# Shaping a nanobody against a NIPSNAP family protein

A loop proline is the landmark of this site on our target, a NIPSNAP family protein from an Acidimicrobiia bacterium. The site also takes in a strand with accessible backbone, several arginines and an aromatic cluster.

Target sequence: MAFYEYRRYQVVHGRMEELKDRFAEATIPMWKKAGIEPVAFFEPRIGDPNVLHYLLKWDDLGRREEIWEAFRVNPEWAAARKKSEENGPLLEGMTNEIWVPTDFSPMG

Starting nanobody: EVQLVESGGGLVQAGGSLRLSCAASGSIFEDAVMGWYRQAPGKQRVVVASITDTGGARYSNSVKGRFTISRDNAKNTVYLQMNSLKPEDTAVYYCWLFEEFTDNYWGQGTQVTVSS

Co-folded model of the target and the binder:
């Protein structure tokens, strides 16, 4: 059974492109090596333009906790984060939810 | 768990200054971002200033040039020096601690009232 983690990043005004660059050049490649599976990333066409929405896929929530703990202390990630935030934070916050597909969901 | 305790709020005349402090305790992440939000009556809570563990700071446009955020990592404490205060700065000010892959933590808030 798949679990989907929805994450909502509130981005510092004017810093969305820097955040997207970090995702593409550092975060996503490092996530794939760590076993974190990104599904999709969205910016609103209508809504708050300073929000990034994205979805991760997990097969096991216990493994999720283990993988996040390992990723958090990864020195390559720490270096990438510090570089991207040398002129201040990119984010004003994050919220998340863990979703399970309904029986009628095309994503299973 | 993280606990955040604000201090330094109060009543001040327009043009005056206040310094807010927030001490963090518990399981503190060294790389956490700390900062200040505020909520005026009837309004949403909005960011005022934030600072990384290495000192990189950001300010909202409404406070830039008047407020200065700083932190003492050895004490897990963040400060907000508020100068040239205006009645529009009247709000409850909340301390905030954030780590991107873990959680947000909030203080209980401290009232700042700026009289004309």
């Amino acid at each position: 059974m798949a679990f989907y983690e929805y994450r909502r990043y509130q981005v510092v005004h004017g810093r969305m492109e820097e955040l997207k660059d970090r995702f593409a050049e550092a975060t996503i490649p490092m996530w794939k090596k760590a076993g974190i599976e990104p599904v999709a990333f969205f910016e609103p066409r209508i809504g708050d333009p300073n929000v990034l929405h994205y979805l991760l896929k997990w097969d096991d929530l216990g493994r999720r906790e283990e993988i996040w703990e390992a990723f958090r202390v990864n020195p390559e990630w720490a270096a990438a984060r510090k570089k991207s935030e040398e002129n201040g934070p990119l984010l004003e916050g994050m919220t998340n939810e863990i979703w399970v597909p309904t029986d009628f969901s095309p994503m299973g | 768990e993280v606990q955040l305790v604000e201090s330094g709020g109060g009543l001040v005349q327009a043009g005056g200054s206040l310094r807010l402090s927030c001490a963090a305790s518990g399981s503190i992440f060294e790389d956490a971002v700390m900062g200040w939000y505020r909520q005026a009556p009837g309004k949403q809570r909005v960011v005022v200033a934030s600072i990384t563990d290495t000192g990189g700071a950001r300010y909202s446009n409404s406070v830039k040039g008047r407020f200065t955020i700083s932190r003492d990592n050895a004490k897990n404490t963040v400060y907000l020096q508020m100068n040239s205060l205006k009645p529009e700065d009247t709000a409850v000010y909340y301390c905030w601690l954030f780590e991107e892959f873990t959680d947000n933590y909030w203080g209980q808030g401290t009232q700042v009232t700026v009289s004309s």

Every structure and binding outcome here is computed by a model rather than measured. Numbering is sequential along each chain and follows no antibody scheme. Substitutions are always in the binder, mostly in its loops CDR1, CDR2 and CDR3, and each candidate is compared with the current lead.

## Candidate 1

Q: Glu99, in CDR3, forms a salt bridge with target Arg72. Does changing glutamate 99 to glutamine diminish predicted binding?

A: No; predicted binding is enhanced, and this becomes the current lead. Gln99 only grazes target Met94. Binder Glu30 gains a salt bridge to target Lys82, while binder Asp31 loses one to target Arg81. The charge at 99 seems dispensable.

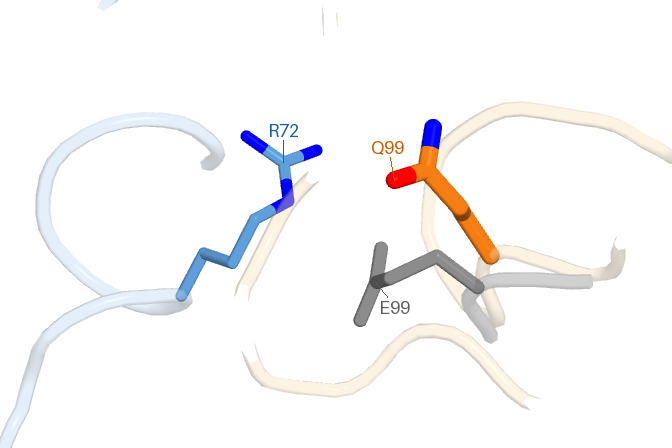
Glutamate 99 (gray) to glutamine (orange), with target Arg72 (blue). These views use one predicted model apiece and draw its polar contacts as dashes; the text goes by what most predictions agree on, which may be fewer bonds.

## Candidate 2

Q: Val33 rests on target Pro89 and Trp96 on target Glu92; Gly56 skims the proline loop and Asp103 target Met94. Valine 33 to arginine, glycine 56 to histidine, tryptophan 96 to leucine, aspartate 103 to asparagine: good idea or bad?

A: Bad; predicted binding drops steeply. No reliable pose emerges, so contacts cannot tell us why.

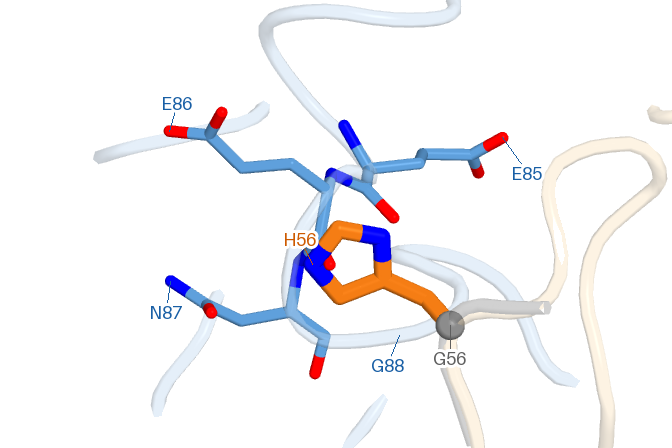
Glycine 56 to histidine, overlaid on the lead's pose near target Glu85 through Gly88.

## Candidate 3

Q: Glu30 pairs with target Lys82, Asp31 leans on target Arg81, Gly56 skims the loop, and Phe98 covers target Leu91, Gly93 and Met94. Take glutamate 30 to tyrosine, aspartate 31 to glutamate, glycine 56 to leucine and phenylalanine 98 to serine: helps, hurts or neutral?

A: It hurts greatly, the model predicts. The pose shifts: Tyr30 reaches target Arg72 and Arg81, but binder Val33 leaves target Pro89. Ser98 trades nonpolar packing for a hydrogen bond to target Met94's backbone, possibly a poor exchange.

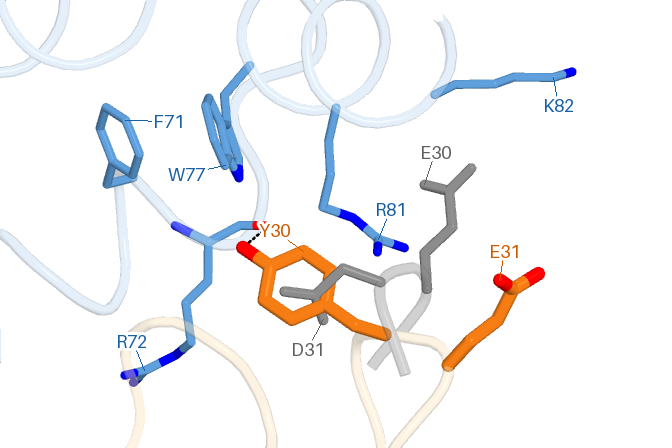
Glutamate 30 to tyrosine and aspartate 31 to glutamate, near target Arg72, Arg81 and Lys82.

## Candidate 4

Q: Phe29 touches target Arg72, Glu30 pairs with target Lys82, Phe98 covers the strand, and Asn104 hydrogen-bonds to target Met94's backbone. Is binding better with phenylalanine 29 to leucine, glutamate 30 to lysine, phenylalanine 98 to leucine and asparagine 104 to histidine?

A: No, it is predicted to be worse. Leu29, Leu98 and His104 keep their partners, but Lys30 has none. Reversing a charge near target Lys82 may contribute.

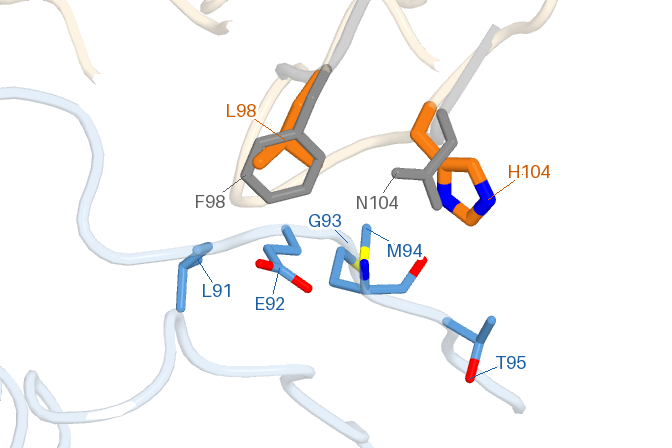
Phenylalanine 98 to leucine and asparagine 104 to histidine, along target Leu91 through Thr95.

## Candidate 5

Q: Gly56 skims the loop, Arg58 lies against target Val12, and Phe98 and Asn104 hold the strand. With glycine 56 to alanine, arginine 58 to asparagine, phenylalanine 98 to leucine and asparagine 104 to glutamine, is binding stronger or weaker?

A: Stronger, by prediction, and all four carry forward. Gln104 hydrogen-bonds to the backbone of target Glu92 as well as Met94, and binder Phe101 gains a backbone hydrogen bond with target Arg7. Glutamine's longer reach may help, though its effect is not isolated.

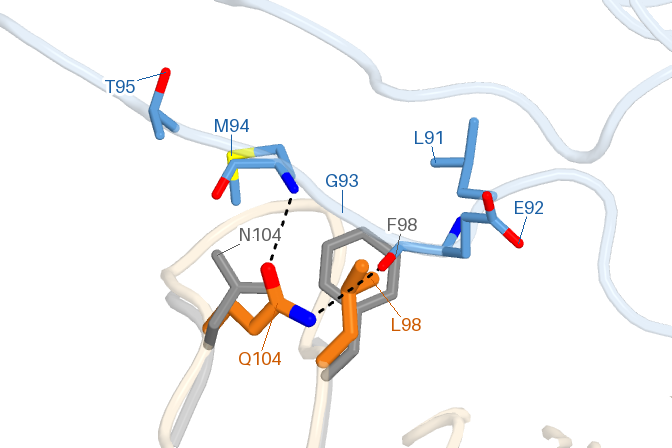
Phenylalanine 98 to leucine and asparagine 104 to glutamine, along target Leu91 through Thr95.

## Candidate 6

Q: Ala56 brushes the loop, Glu100 engages target Tyr9 and Arg22, Phe101 sits in the aromatic cluster, and Gln104 holds the strand. Does binding get worse or better with alanine 56 to tyrosine, glutamate 100 to tryptophan, phenylalanine 101 to tryptophan and glutamine 104 to phenylalanine?

A: Far worse, the model expects, and it cannot place the binder reliably. Four larger aromatic side chains may crowd the site while removing polar anchors.

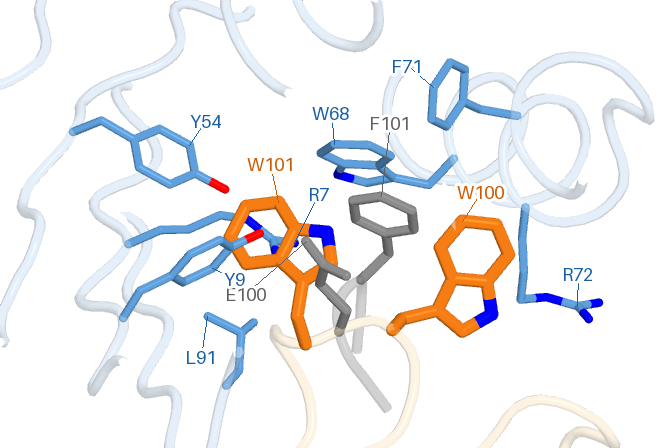
Glutamate 100 and phenylalanine 101 each to tryptophan, overlaid on the lead's pose near target Tyr9, Trp68 and Phe71.

## Candidate 7

Q: Asp31, in CDR1, leans on target Arg81. Is binding diminished by aspartate 31 to asparagine?

A: No, predicted binding is about the same, and the lead stays. Asn31 lightly touches target Arg81 and Lys82. The aspartate has no salt bridge in this lead, which may explain the tolerance.

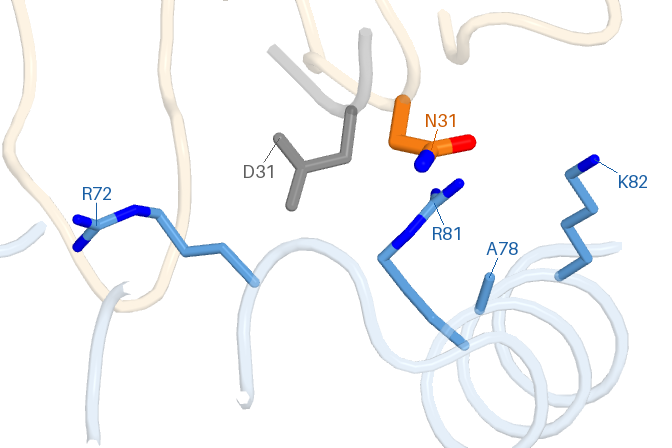
Aspartate 31 to asparagine, near target Arg72, Arg81 and Lys82.

## Candidate 8

Q: Thr52 presses on the proline loop, Asp53 pairs with target Arg81, Ala57 brushes the loop, and Leu98 covers the strand. Threonine 52 to tyrosine, aspartate 53 to proline, alanine 57 to valine, leucine 98 to glutamate: good idea or bad?

A: Bad; computed binding falls sharply, with no dependable pose. Removing a salt bridge and putting charge on a nonpolar patch are plausible causes.

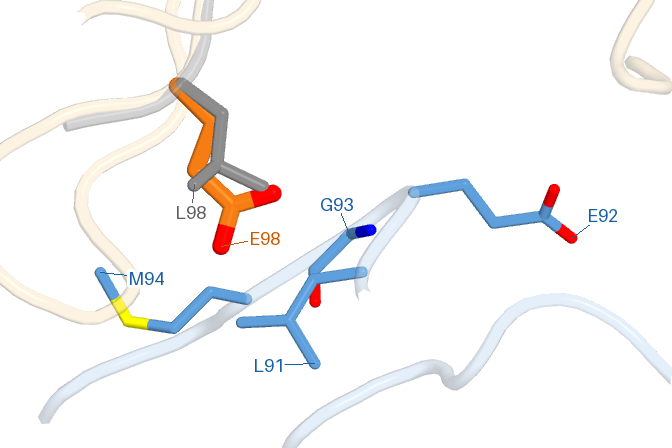
Leucine 98 to glutamate, overlaid on the lead's pose beside target Leu91 through Met94.

## Candidate 9

Q: Trp96, Leu98 and Gln104 line the strand, while Phe101 meets target Trp31, Trp68, Phe71 and Trp77. How would you rate tryptophan 96 to serine, leucine 98 to phenylalanine, phenylalanine 101 to tryptophan and glutamine 104 to glutamate?

A: They hurt predicted binding badly. Ser96 and Glu104 let go of target Glu92. Trp101 picks up target Arg72 but misses target Trp31 and Phe71, so the larger ring may fit less well.

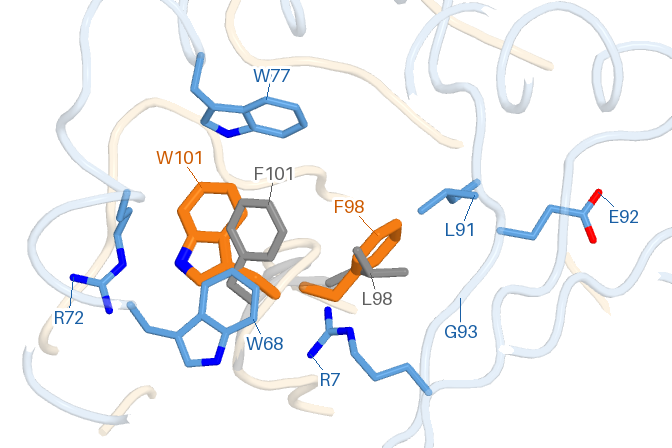
Phenylalanine 101 to tryptophan and leucine 98 to phenylalanine, with target Trp68, Trp77 and Leu91.

## Candidate 10

Q: Ala57, in CDR2, grazes target Asn87, Gly88 and Pro89. Does the nanobody bind better with alanine 57 to lysine?

A: No, about the same in the model, so alanine stays. Lys57 makes the same faint contacts, suggesting that its side chain faces solvent.

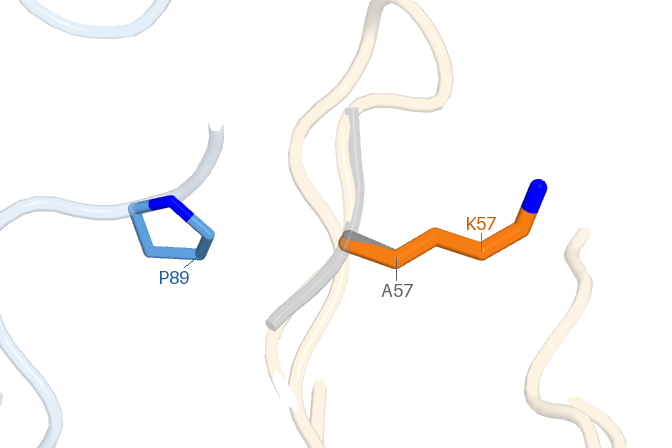
Alanine 57 to lysine, near target Pro89.

## Candidate 11

Q: Asp53 pairs with target Arg81, Ala57 grazes the loop, Gln99 brushes target Met94, and Gln104 holds the strand. Stronger or weaker with aspartate 53 to glutamate, alanine 57 to serine, glutamine 99 to tyrosine and glutamine 104 to threonine?

A: Weaker, as modelled. The first three keep their contacts, but Thr104 loses the hydrogen bond to target Glu92, perhaps because it is too short.

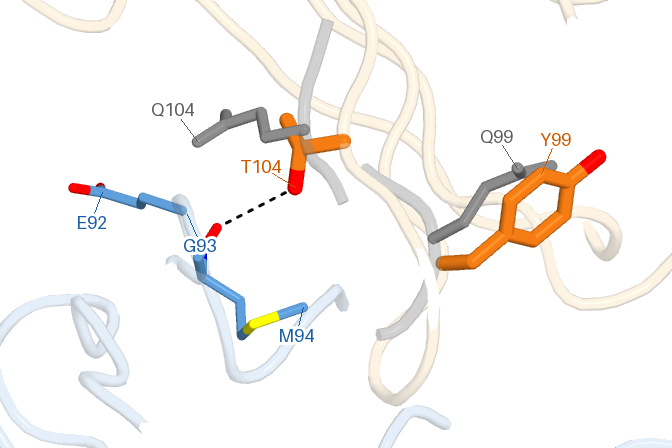
Glutamine 104 to threonine and glutamine 99 to tyrosine, beside target Glu92 through Met94.

## Candidate 12

Q: Ile51 scarcely reaches target Pro89, while Thr52 sits against target Glu85, Gly88 and Pro89. Does binding get worse or better with isoleucine 51 to proline and threonine 52 to arginine?

A: Much worse, by prediction, and no convincing pose appears. Proline may distort the base of CDR2, and arginine may be too bulky.

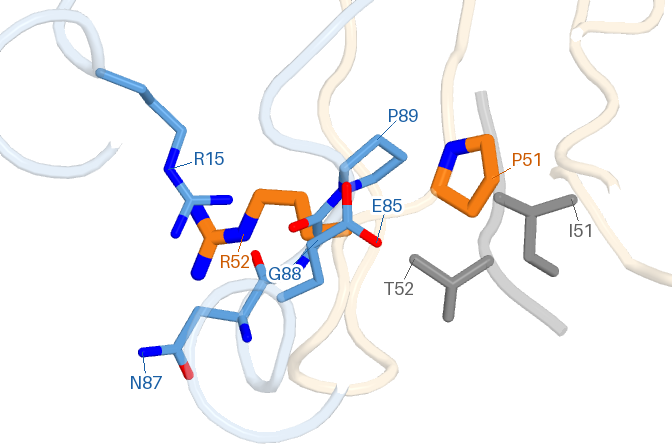
Isoleucine 51 to proline and threonine 52 to arginine, overlaid on the lead's pose near target Glu85 and Pro89.

## Candidate 13

Q: Met34, in CDR1, has no lasting contact with the target, and Ala57 grazes the loop. Is binding diminished by methionine 34 to valine with alanine 57 to threonine?

A: No; predicted binding is enhanced, and both join the current lead. Their own contacts are unchanged and do not explain it. Binder Asp31 moves from target Arg81 into a salt bridge with target Arg72, and binder Asn58 settles on target Pro89, suggesting an indirect effect.

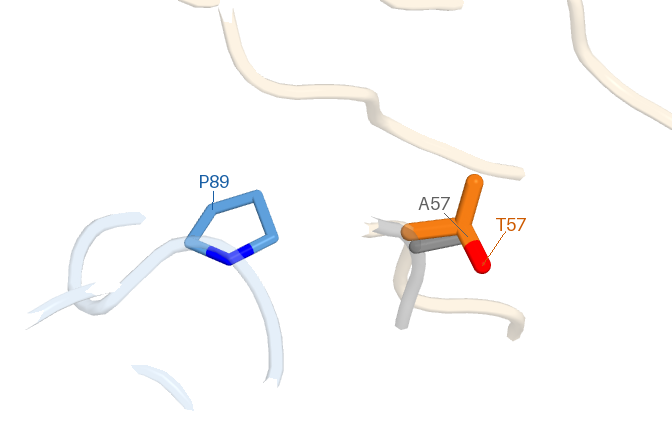
Alanine 57 to threonine, near target Pro89.

## Candidate 14

Q: Thr52 now rests on target Glu85 and Pro89. Threonine 52 to leucine: good idea or bad?

A: Bad; predicted binding drops, even though Leu52 adds contact with target Gly88. A small polar side chain may suit this spot beside a glutamate better.

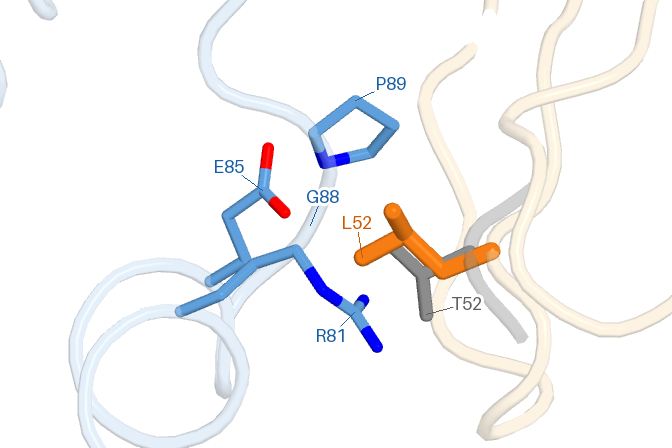
Threonine 52 to leucine, with target Glu85, Gly88 and Pro89.

## Candidate 15

Q: Glu100 forms a salt bridge with target Arg22, hydrogen-bonds to target Tyr9 and Arg7, and touches target Leu91. Does glutamate 100 to alanine help, hurt or do nothing?

A: It hurts predicted binding severely. Ala100 lies by target Trp77 and Arg81 instead, and binder Asp31 and Asp53 lose their salt bridges. The carboxylate probably holds CDR3 in register.

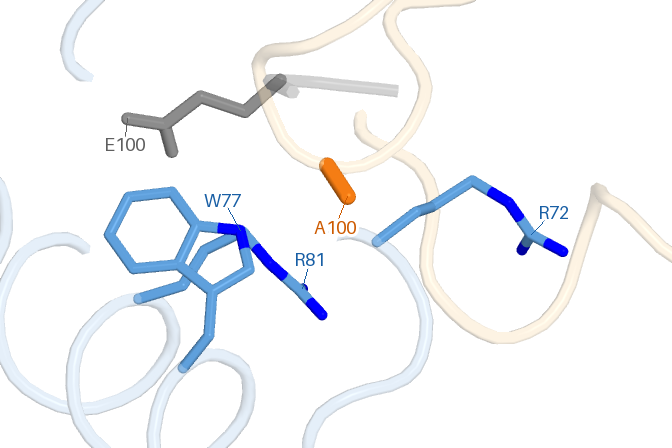
Glutamate 100 to alanine, with the lead overlaid on the new pose near target Arg72, Trp77 and Arg81.

## Candidate 16

Q: Thr52 and Thr57 face the loop, Gln99 grazes target Arg72 and Met94, and Gln104 hydrogen-bonds to that methionine's backbone. Is binding better with threonine 52 to leucine, threonine 57 to alanine, glutamine 99 to aspartate and glutamine 104 to aspartate?

A: No, it is computed to be far worse. Asp99 pairs with target Arg72 while binder Asp31 loses it, so the acids may compete. Binder Phe101 also slips off target Trp31, and Leu52 is unfavorable even alone.

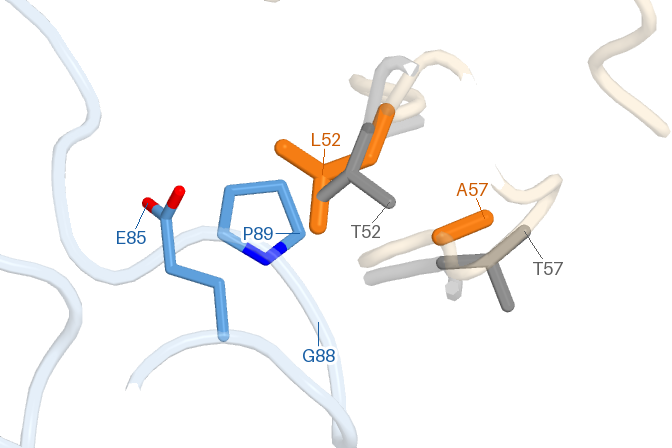
Threonine 52 to leucine and threonine 57 to alanine, with target Glu85, Gly88 and Pro89.

## Candidate 17

Q: Trp96 lies against target Glu92, and Glu100 grips target Tyr9 and Arg22. Stronger or weaker with tryptophan 96 to phenylalanine and glutamate 100 to serine?

A: Weaker, the model predicts. Phe96 hardly reaches target Glu92, and Ser100 hydrogen-bonds to target Trp77 and Arg81. As with alanine, losing the carboxylate seems to displace CDR3.

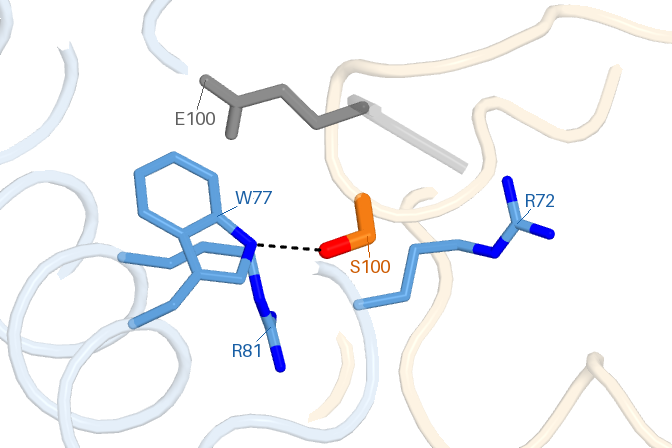
Glutamate 100 to serine, with the lead overlaid on the new pose near target Arg72, Trp77 and Arg81.

## Candidate 18

Q: Val33 rests on target Pro89, Thr102 and Asp103 skim target Met94 and Asn96, and Gln104 holds the strand. Does binding get worse or better with valine 33 to threonine, threonine 102 to serine, aspartate 103 to glycine and glutamine 104 to lysine?

A: It is expected to get far worse. Lys104 switches from target Met94 to target Glu92, which binder Trp96 releases. Glycine may also loosen CDR3, but the effects cannot be separated.

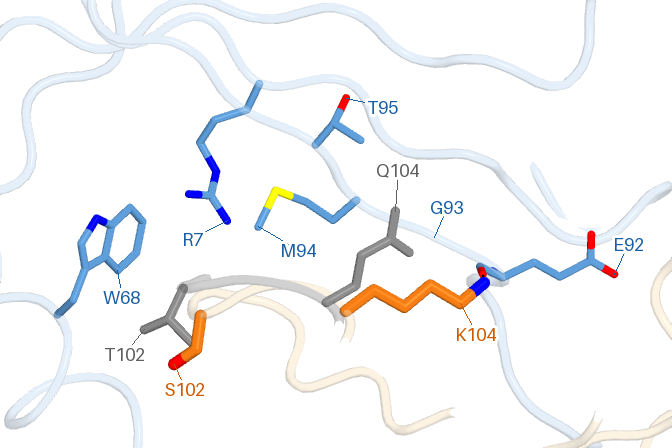
Glutamine 104 to lysine and threonine 102 to serine, near target Arg7, Glu92 and Met94.

## What this target wants

Candidate 13 is the best overall, with predicted binding far better than the start. It carries Val34, Ala56, Thr57, Asn58, Leu98, Gln99 and Gln104.

Final sequence: EVQLVESGGGLVQAGGSLRLSCAASGSIFEDAVVGWYRQAPGKQRVVVASITDTGATNYSNSVKGRFTISRDNAKNTVYLQMNSLKPEDTAVYYCWLLQEFTDQYWGQGTQVTVSS

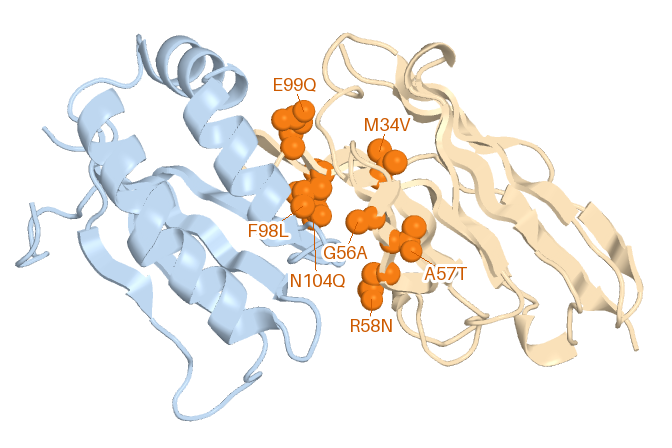
The final complex, with the target pale blue, the binder pale orange and the changed side chains as orange spheres.

In CDR3, the predictions favor glutamate at 100 for target Tyr9 and Arg22, and neutral glutamine over an acid at 99. On evidence from grouped substitutions, they also favor phenylalanine at 101 in the aromatic cluster and, along the strand, tryptophan at 96, a nonpolar residue such as leucine at 98, and glutamine at 104.

Around target Pro89, the favored design keeps compact side chains, valine at 33 and threonine at 52, while position 57 tolerates variety. Its aspartates at 31 and 53 pair with target Arg72 and Arg81.

The predictions discourage bulk at 52 and loss of the carboxylate at 100. Less certainly, they argue against proline in CDR2, polar residues at 98, a larger ring at 101 and a smaller side chain at 96.